Side-chain requirements of a minibinder against the Akkermansia RNA polymerase omega subunit

A binding site that mixes hydrocarbon with polar groups poses a problem of balance, because a partner must shield the first from water without stranding the second. The site on the omega subunit of DNA-directed RNA polymerase from Akkermansia was of this kind, with aliphatic side chains on its helices lying beside amides, charged groups and loop backbone.

The target sequence was: MKAELVEQASKIIPEPQMLINVVSRRVAQLNNGRAPLVPTTPHMGNANIALTEIIEGKLVYHTESGSLQEDNQ

The starting design, a minibinder of 90 residues, was: SYVNFSKKQKQDLLNPYRAHMMLVPTQKGLRKFLNDFADRVEKGRLSERVLEDLVDKYAKKVPPKDLEDLYFIGALLMLFIRKLVAENNQ

The two are predicted to dock like this:
């Protein structure tokens, strides 16, 4: 498994249930056509992109609901 | 050697899936993996080993473009399961 990126993201969002929620919501947004907020390569899947966005602090989320906003302002 | 998850623990494992099913990728292979995972949680037929085997099973079935996402989603679910197992072993 590609555990290094997941481990890094878990340091940002330590609660696994919340981490899964944030990743799932961001993956759906990317699938629905939202632009990535980090540089990407052709081989990066949406989960990789979402985890990288979390690590680089590009997403704003709410701990109670896992609500997600882009932090590109 | 299945993990004995409480009803609440099963709900917590399934809550992201159930609450955000429309947000899960529509790619057929990943959806099948997540459906199989959810079924095993519901039936109490899950462990760390079973999840590893499930990821390996679907890694052989998905198109190469979906492999990275499968591994990341599997790793996220493994992290969650390991937390719950640790709580049970306190």

All structures and binding outcomes described here were computational estimates, and none was measured. The starting design engaged the target mainly through its fourth helix. Each variant was built from, and compared with, the best design up to that point, called the working design. Every swap was made in the binder.

The D12Y swap replaced an aspartate in helix 1 that only grazed target Q17. Predicted binding diminished, and the starting design was kept. The variant could not be placed reliably on the target, so no contacts explained why a bulky aromatic ring served less well than a small acid.

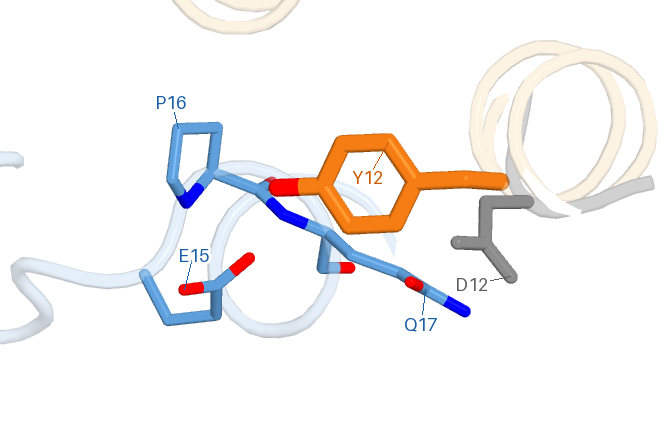
D12Y is laid onto the earlier design's pose near target E15, P16 and Q17, with the old side chain gray, the new one orange and target residues blue. Each close-up shows one of several predicted models, with close polar atoms joined by dashes; the text counts only contacts that most of the models share.

In helix 4, L79F enlarged a leucine that lightly touched target V6, S10, P16 and L19. The swap was predicted to be a wash and was not retained. The ring packed against all four residues, and binder H20 gained target S24 while binder V55 lost target M1. There appeared to be room for a larger hydrophobe, but no reward for filling it.

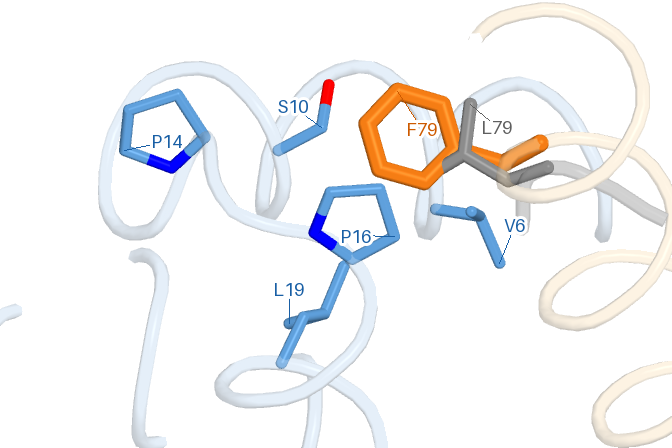
L79F is shown with target V6, S10, P14, P16 and L19.

A75S/K83Y altered an alanine resting on target M1 and V6, along with a lysine that formed a salt bridge to target E15 and lay against P16. The modelled grip loosened greatly, and both swaps were discarded. No dependable pose emerged. A hydroxyl in a nonpolar contact or the loss of the charge pair could each have been responsible.

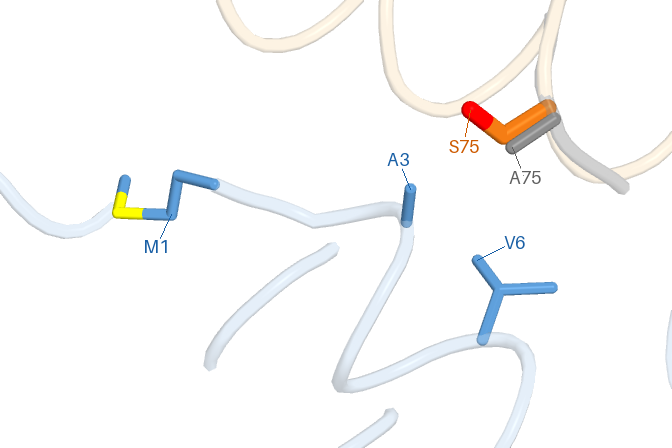
A75S is shown with target M1, A3 and V6.

F72I exchanged an aromatic ring, seated against target L5, A47, N48 and L51, for a branched aliphatic chain. With this swap the target was expected to be held more tightly, and the variant became the working design. I72 kept A47, N48 and L51 but gave up L5, while binder L79 gained target V6 and binder V55 left target M1. A smaller side chain may have let helix 4 settle more comfortably.

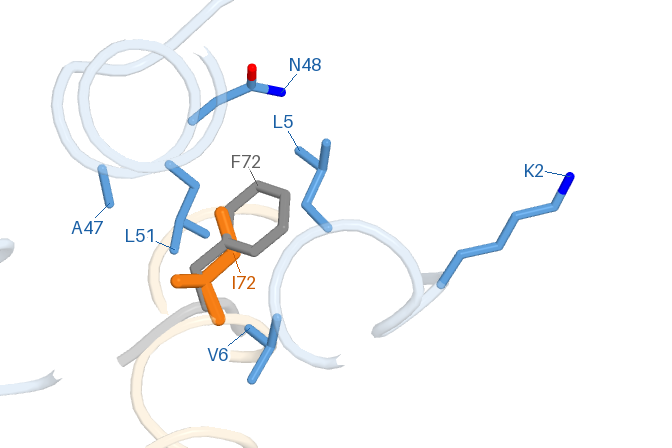
F72I is shown among target K2, L5, V6, A47, N48 and L51.

E68Y/K83L removed a glutamate that packed against and hydrogen-bonded to target N48, together with the lysine lying on target P16. The result was computed to be a far looser binder than the working design and was set aside. It had no trustworthy pose. Charged groups at the two ends of the contact stretch may have helped to position helix 4, although their contributions could not be separated.

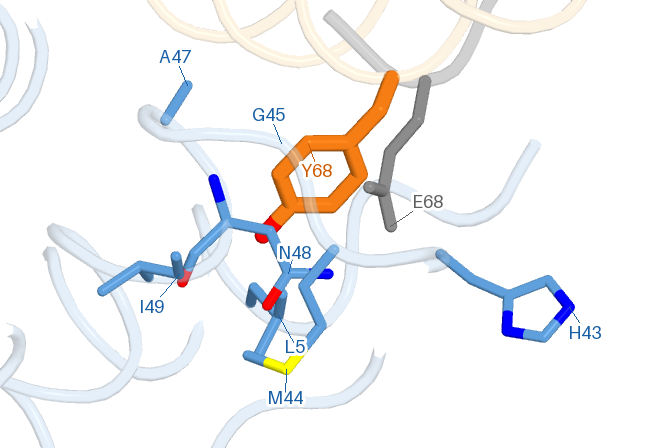
E68Y is laid onto the earlier design's pose beside target L5, H43, G45, A47 and N48.

I72V trimmed one carbon from the isoleucine that contacted target A47, N48 and L51. Predicted affinity fell sharply, so isoleucine stayed. Valine still reached A47 and L51 and picked up target K2, and binder D12 packed against target Q17, but position 72 no longer met N48. Valine was probably too short to fill this space.

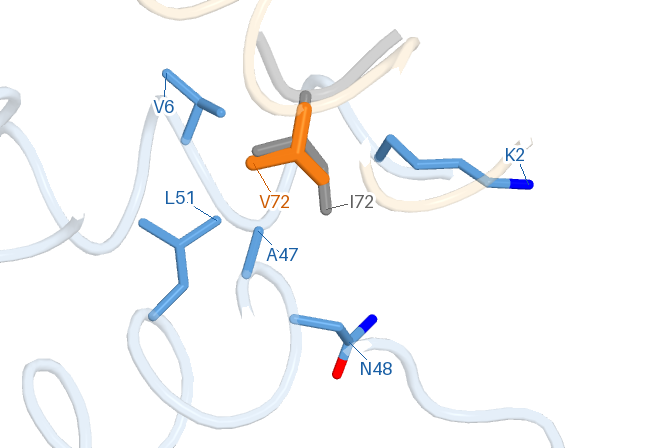
I72V is shown with target K2, V6, A47, N48 and L51.

E68D shortened the acid bonded to target N48 while keeping its charge. Predicted binding was essentially preserved, and the working design kept glutamate. Aspartate maintained the N48 hydrogen bond, adding another to the target G45 backbone and a salt bridge to target K2. Among other adjustments, binder D69 bonded to the target A47 backbone and binder L79 lost target P16. Either acid seemed adequate, and the extra polar contacts brought no evident gain.

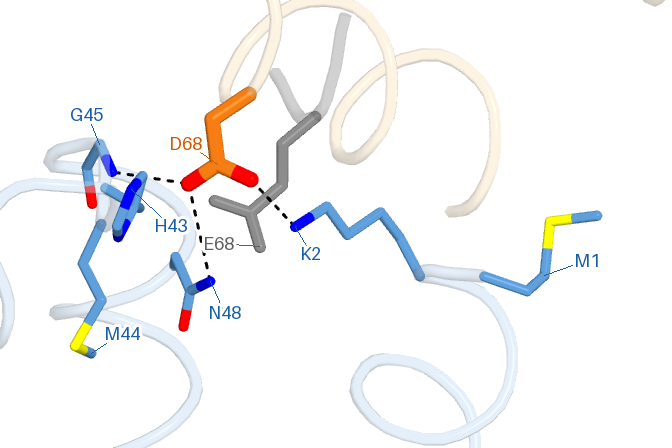
E68D is shown with target K2, H43, M44, G45 and N48.

E68L replaced the same glutamate, the partner of target N48, with a nonpolar side chain of similar size. The calculations made this a large setback, and it was rejected. No convincing bound arrangement was found. Since a leucine side chain cannot accept a hydrogen bond from an amide, the result suggested that polar chemistry mattered more here than bulk.

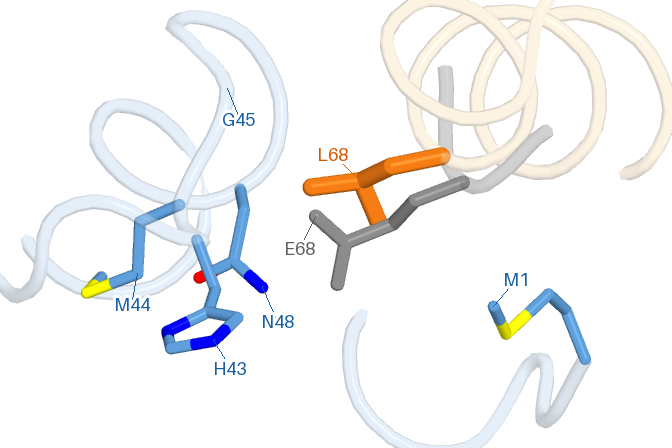
E68L is laid onto the earlier design's pose near target M1, H43, M44, G45 and N48.

E68R reversed the charge of the residue facing target N48. The predicted grip loosened, and glutamate again remained. The binder took up a different pose, in which arginine hydrogen-bonded to target N21. Arginine is a hydrogen-bond donor and probably could not stand in for the acceptor that both acids offered to N48.

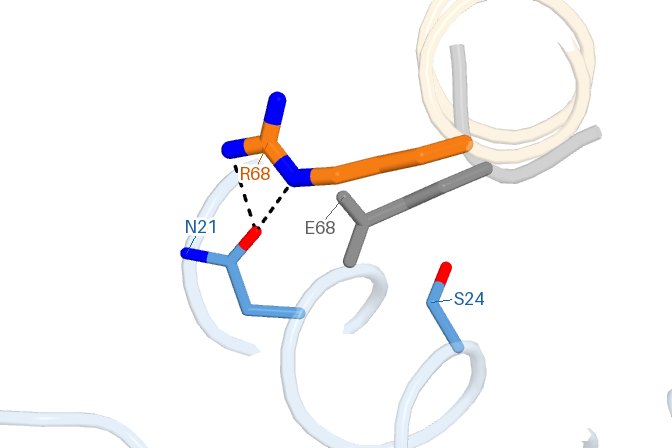
E68R is shown near target N21 and S24, with the old binder laid onto the new pose.

At the neighbouring position, D69L replaced an aspartate that merely brushed target G45 and A47. The target was expected to be held more weakly, and the swap was not adopted. The pose again differed, with leucine lying against target S24 and V27. A hydrophobe may have favored that helical surface over the backbone near G45, which an aspartate could complement.

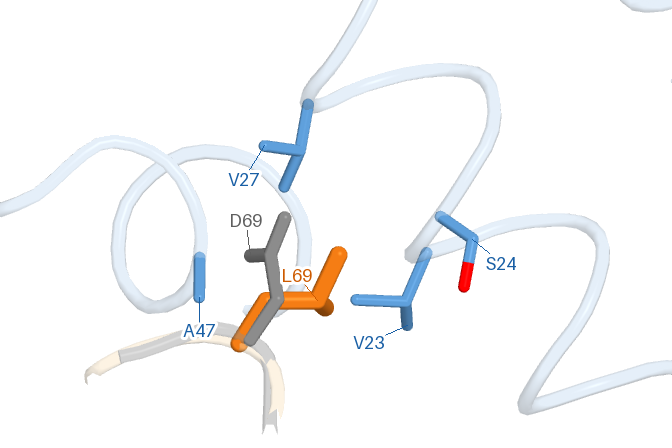
D69L is shown near target V23, S24, V27 and A47, with the old binder laid onto the new pose.

E68L/D69S removed both adjacent acids, one bonded to target N48 and the other at the fringe of target G45 and A47. The variant was modelled as a much looser binder than the working design and was dropped. Its placement was uncertain. E68L alone had been enough for a large loss, so serine evidently offered no rescue, and its own effect remained unknown.

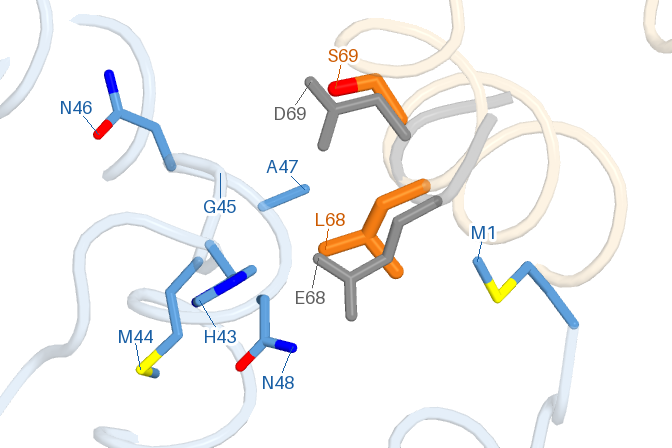
E68L/D69S is laid onto the earlier design's pose beside target G45, N46, A47 and N48.

D12V/L76Y changed the aspartate skirting target Q17 and a central leucine of helix 4 that lay on target V6, L19 and I20. Predicted affinity dropped steeply, and neither swap was kept. In a shifted pose, V12 made no stable contact and Y76 packed only against target P16. Binder E68 lost target N48, and binder L23 lost target A28. Tyrosine was plausibly too large or polar for the aliphatic patch, though D12V may have contributed.

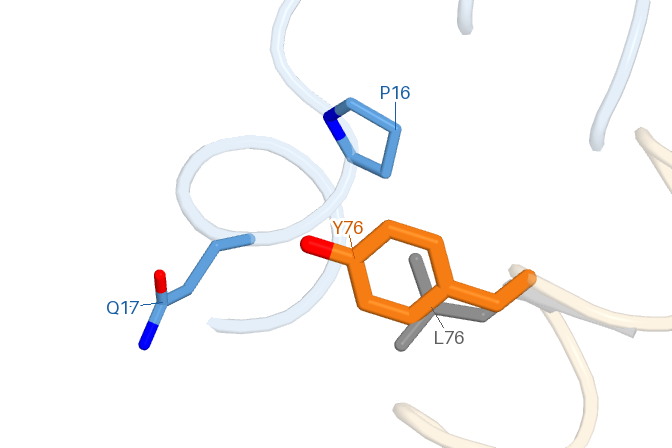
L76Y is shown near target P16 and Q17, with the old binder laid onto the new pose.

I72L moved the branch point of the side chain touching target A47, N48 and L51 without changing its size. Predicted binding was enhanced, and this variant became the working design. Leucine held those contacts and reached target L5. Binder D69 now packed against target G45 and bonded to the N46 backbone, while binder D12 packed against target Q17. Phenylalanine had also touched L5, so the advantage probably lay in reaching it with a compact shape that let the neighbours seat well.

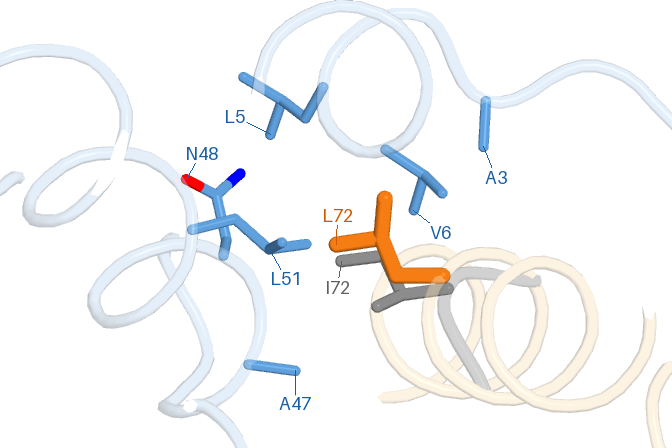
I72L is shown among target A3, L5, V6, A47, N48 and L51.

D69N/F80A neutralized an aspartate that by now bonded to the backbone of target N46, A47 and N48, and removed a ring covering target P16, Q17 and I20. The pair was predicted to be a severe setback and was not carried forward. No reliable pose was obtained. Asparagine generally accepts backbone hydrogen bonds less strongly than aspartate, and alanine covers little surface, so either swap could have caused the loss.

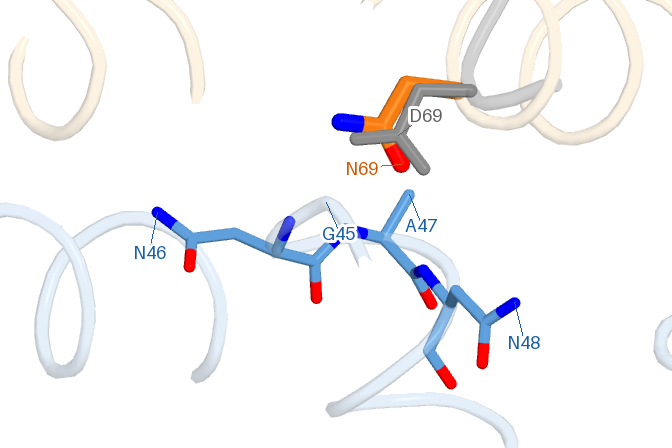
D69N is laid onto the earlier design's pose beside target G45, N46, A47 and N48.

H20F/F80L replaced a helix 1 histidine lying on target S24 and A28 and the phenylalanine over target P16, Q17 and I20. The modelled grip tightened greatly, and both swaps entered the working design. L80 kept the partners of the former ring, while binder F20 met target I20. Binder L23 gained target S24 and V27, and binder Y71 gained target K2, although the contacts that D12 and D69 had acquired with I72L were lost. Better nonpolar enclosure of target I20 was a likely reason, but neither swap could be credited alone.

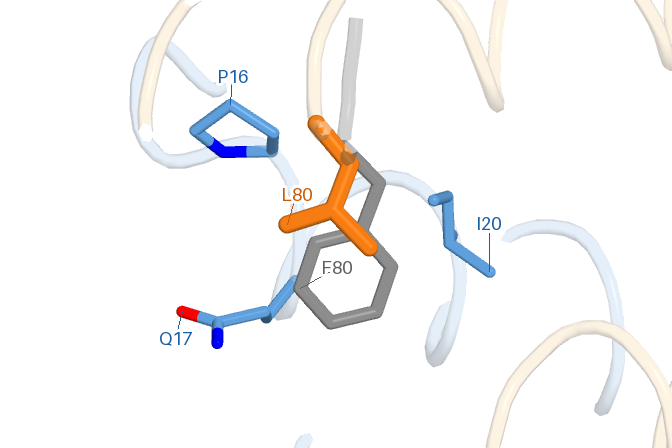
F80L is shown with target P16, Q17 and I20.

A75L enlarged the alanine that sat against target V6. The target was expected to be held far more weakly, and alanine was retained. Leucine touched target M1 and A3 as well as V6, but binder D12 lost its hydrogen bond to target Q17, and binder L23 and E68 lost their packing against target A28 and N48, respectively. The added bulk may have acted as a wedge between the proteins.

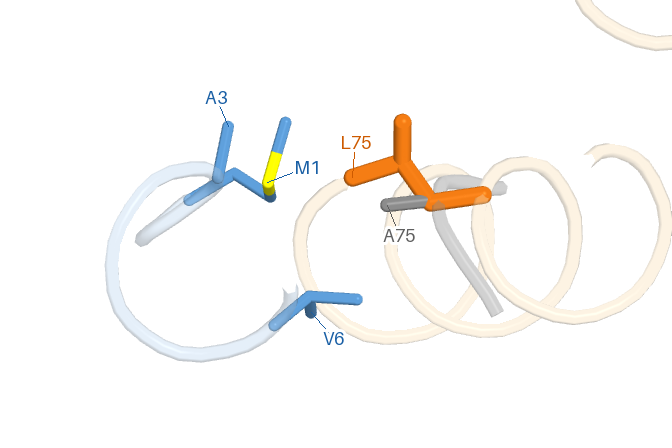
A75L is shown with target M1, A3 and V6.

F20L/L79G reduced the ring on target I20 and deleted the side chain spanning target V6 and P16. The variant was computed to be a looser binder than the working design, which stood unchanged. Binder L20 still met target I20, but G79 scarcely reached target P16, binder L80 lost target I20, and binder L23 lost target A28. Lost packing and the low helix propensity of glycine offered a reasonable explanation, though F20L may have shared in it.

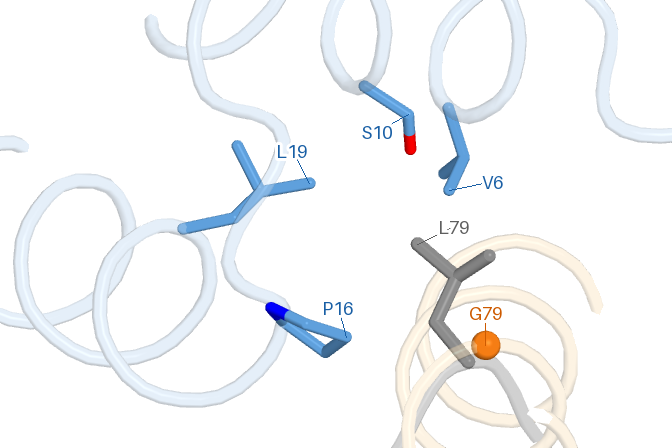
L79G is shown with target V6, S10, P16 and L19.

The best design overall carried H20F/F72L/F80L relative to the start and was predicted to bind far better, with a confidently modelled interface.

Its sequence was: SYVNFSKKQKQDLLNPYRAFMMLVPTQKGLRKFLNDFADRVEKGRLSERVLEDLVDKYAKKVPPKDLEDLYLIGALLMLLIRKLVAENNQ

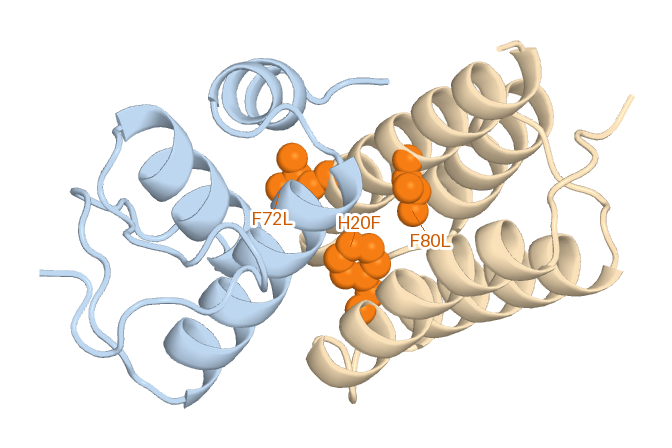
The whole final complex is shown with the target pale blue, the binder pale orange and the side chains that differ from the start as orange spheres.

Taken together, the predictions favored an aliphatic face on binder helix 4 with polar anchors at both ends. Leucine was the best residue tried at position 72, against target A47, N48 and L51. A small alanine suited position 75, opposite target V6, and L76 covered target V6, L19 and I20, while position 79 accepted leucine or phenylalanine. Binder F20 and L80 were favored as a pair around target I20, supported from helix 1 by the binder's own P16 and by L23 on target S24, V27 and A28. At one end of helix 4 the predictions preferred either acid at position 68, facing target N48, and aspartate at 69. At the other, K83 paired with target E15 and Q17, although it was never varied alone.

The predictions disfavored leucine or arginine at position 68, leucine at 69 or 75, valine at 72 and tyrosine at 12. Tyrosine at 76, glycine at 79, alanine at 80 and loss of the lysine at 83 were suspect on the weaker evidence of paired swaps. Added contacts did not by themselves raise predicted affinity, which appeared to depend on side chains sized to let the nonpolar face and its polar anchors seat together.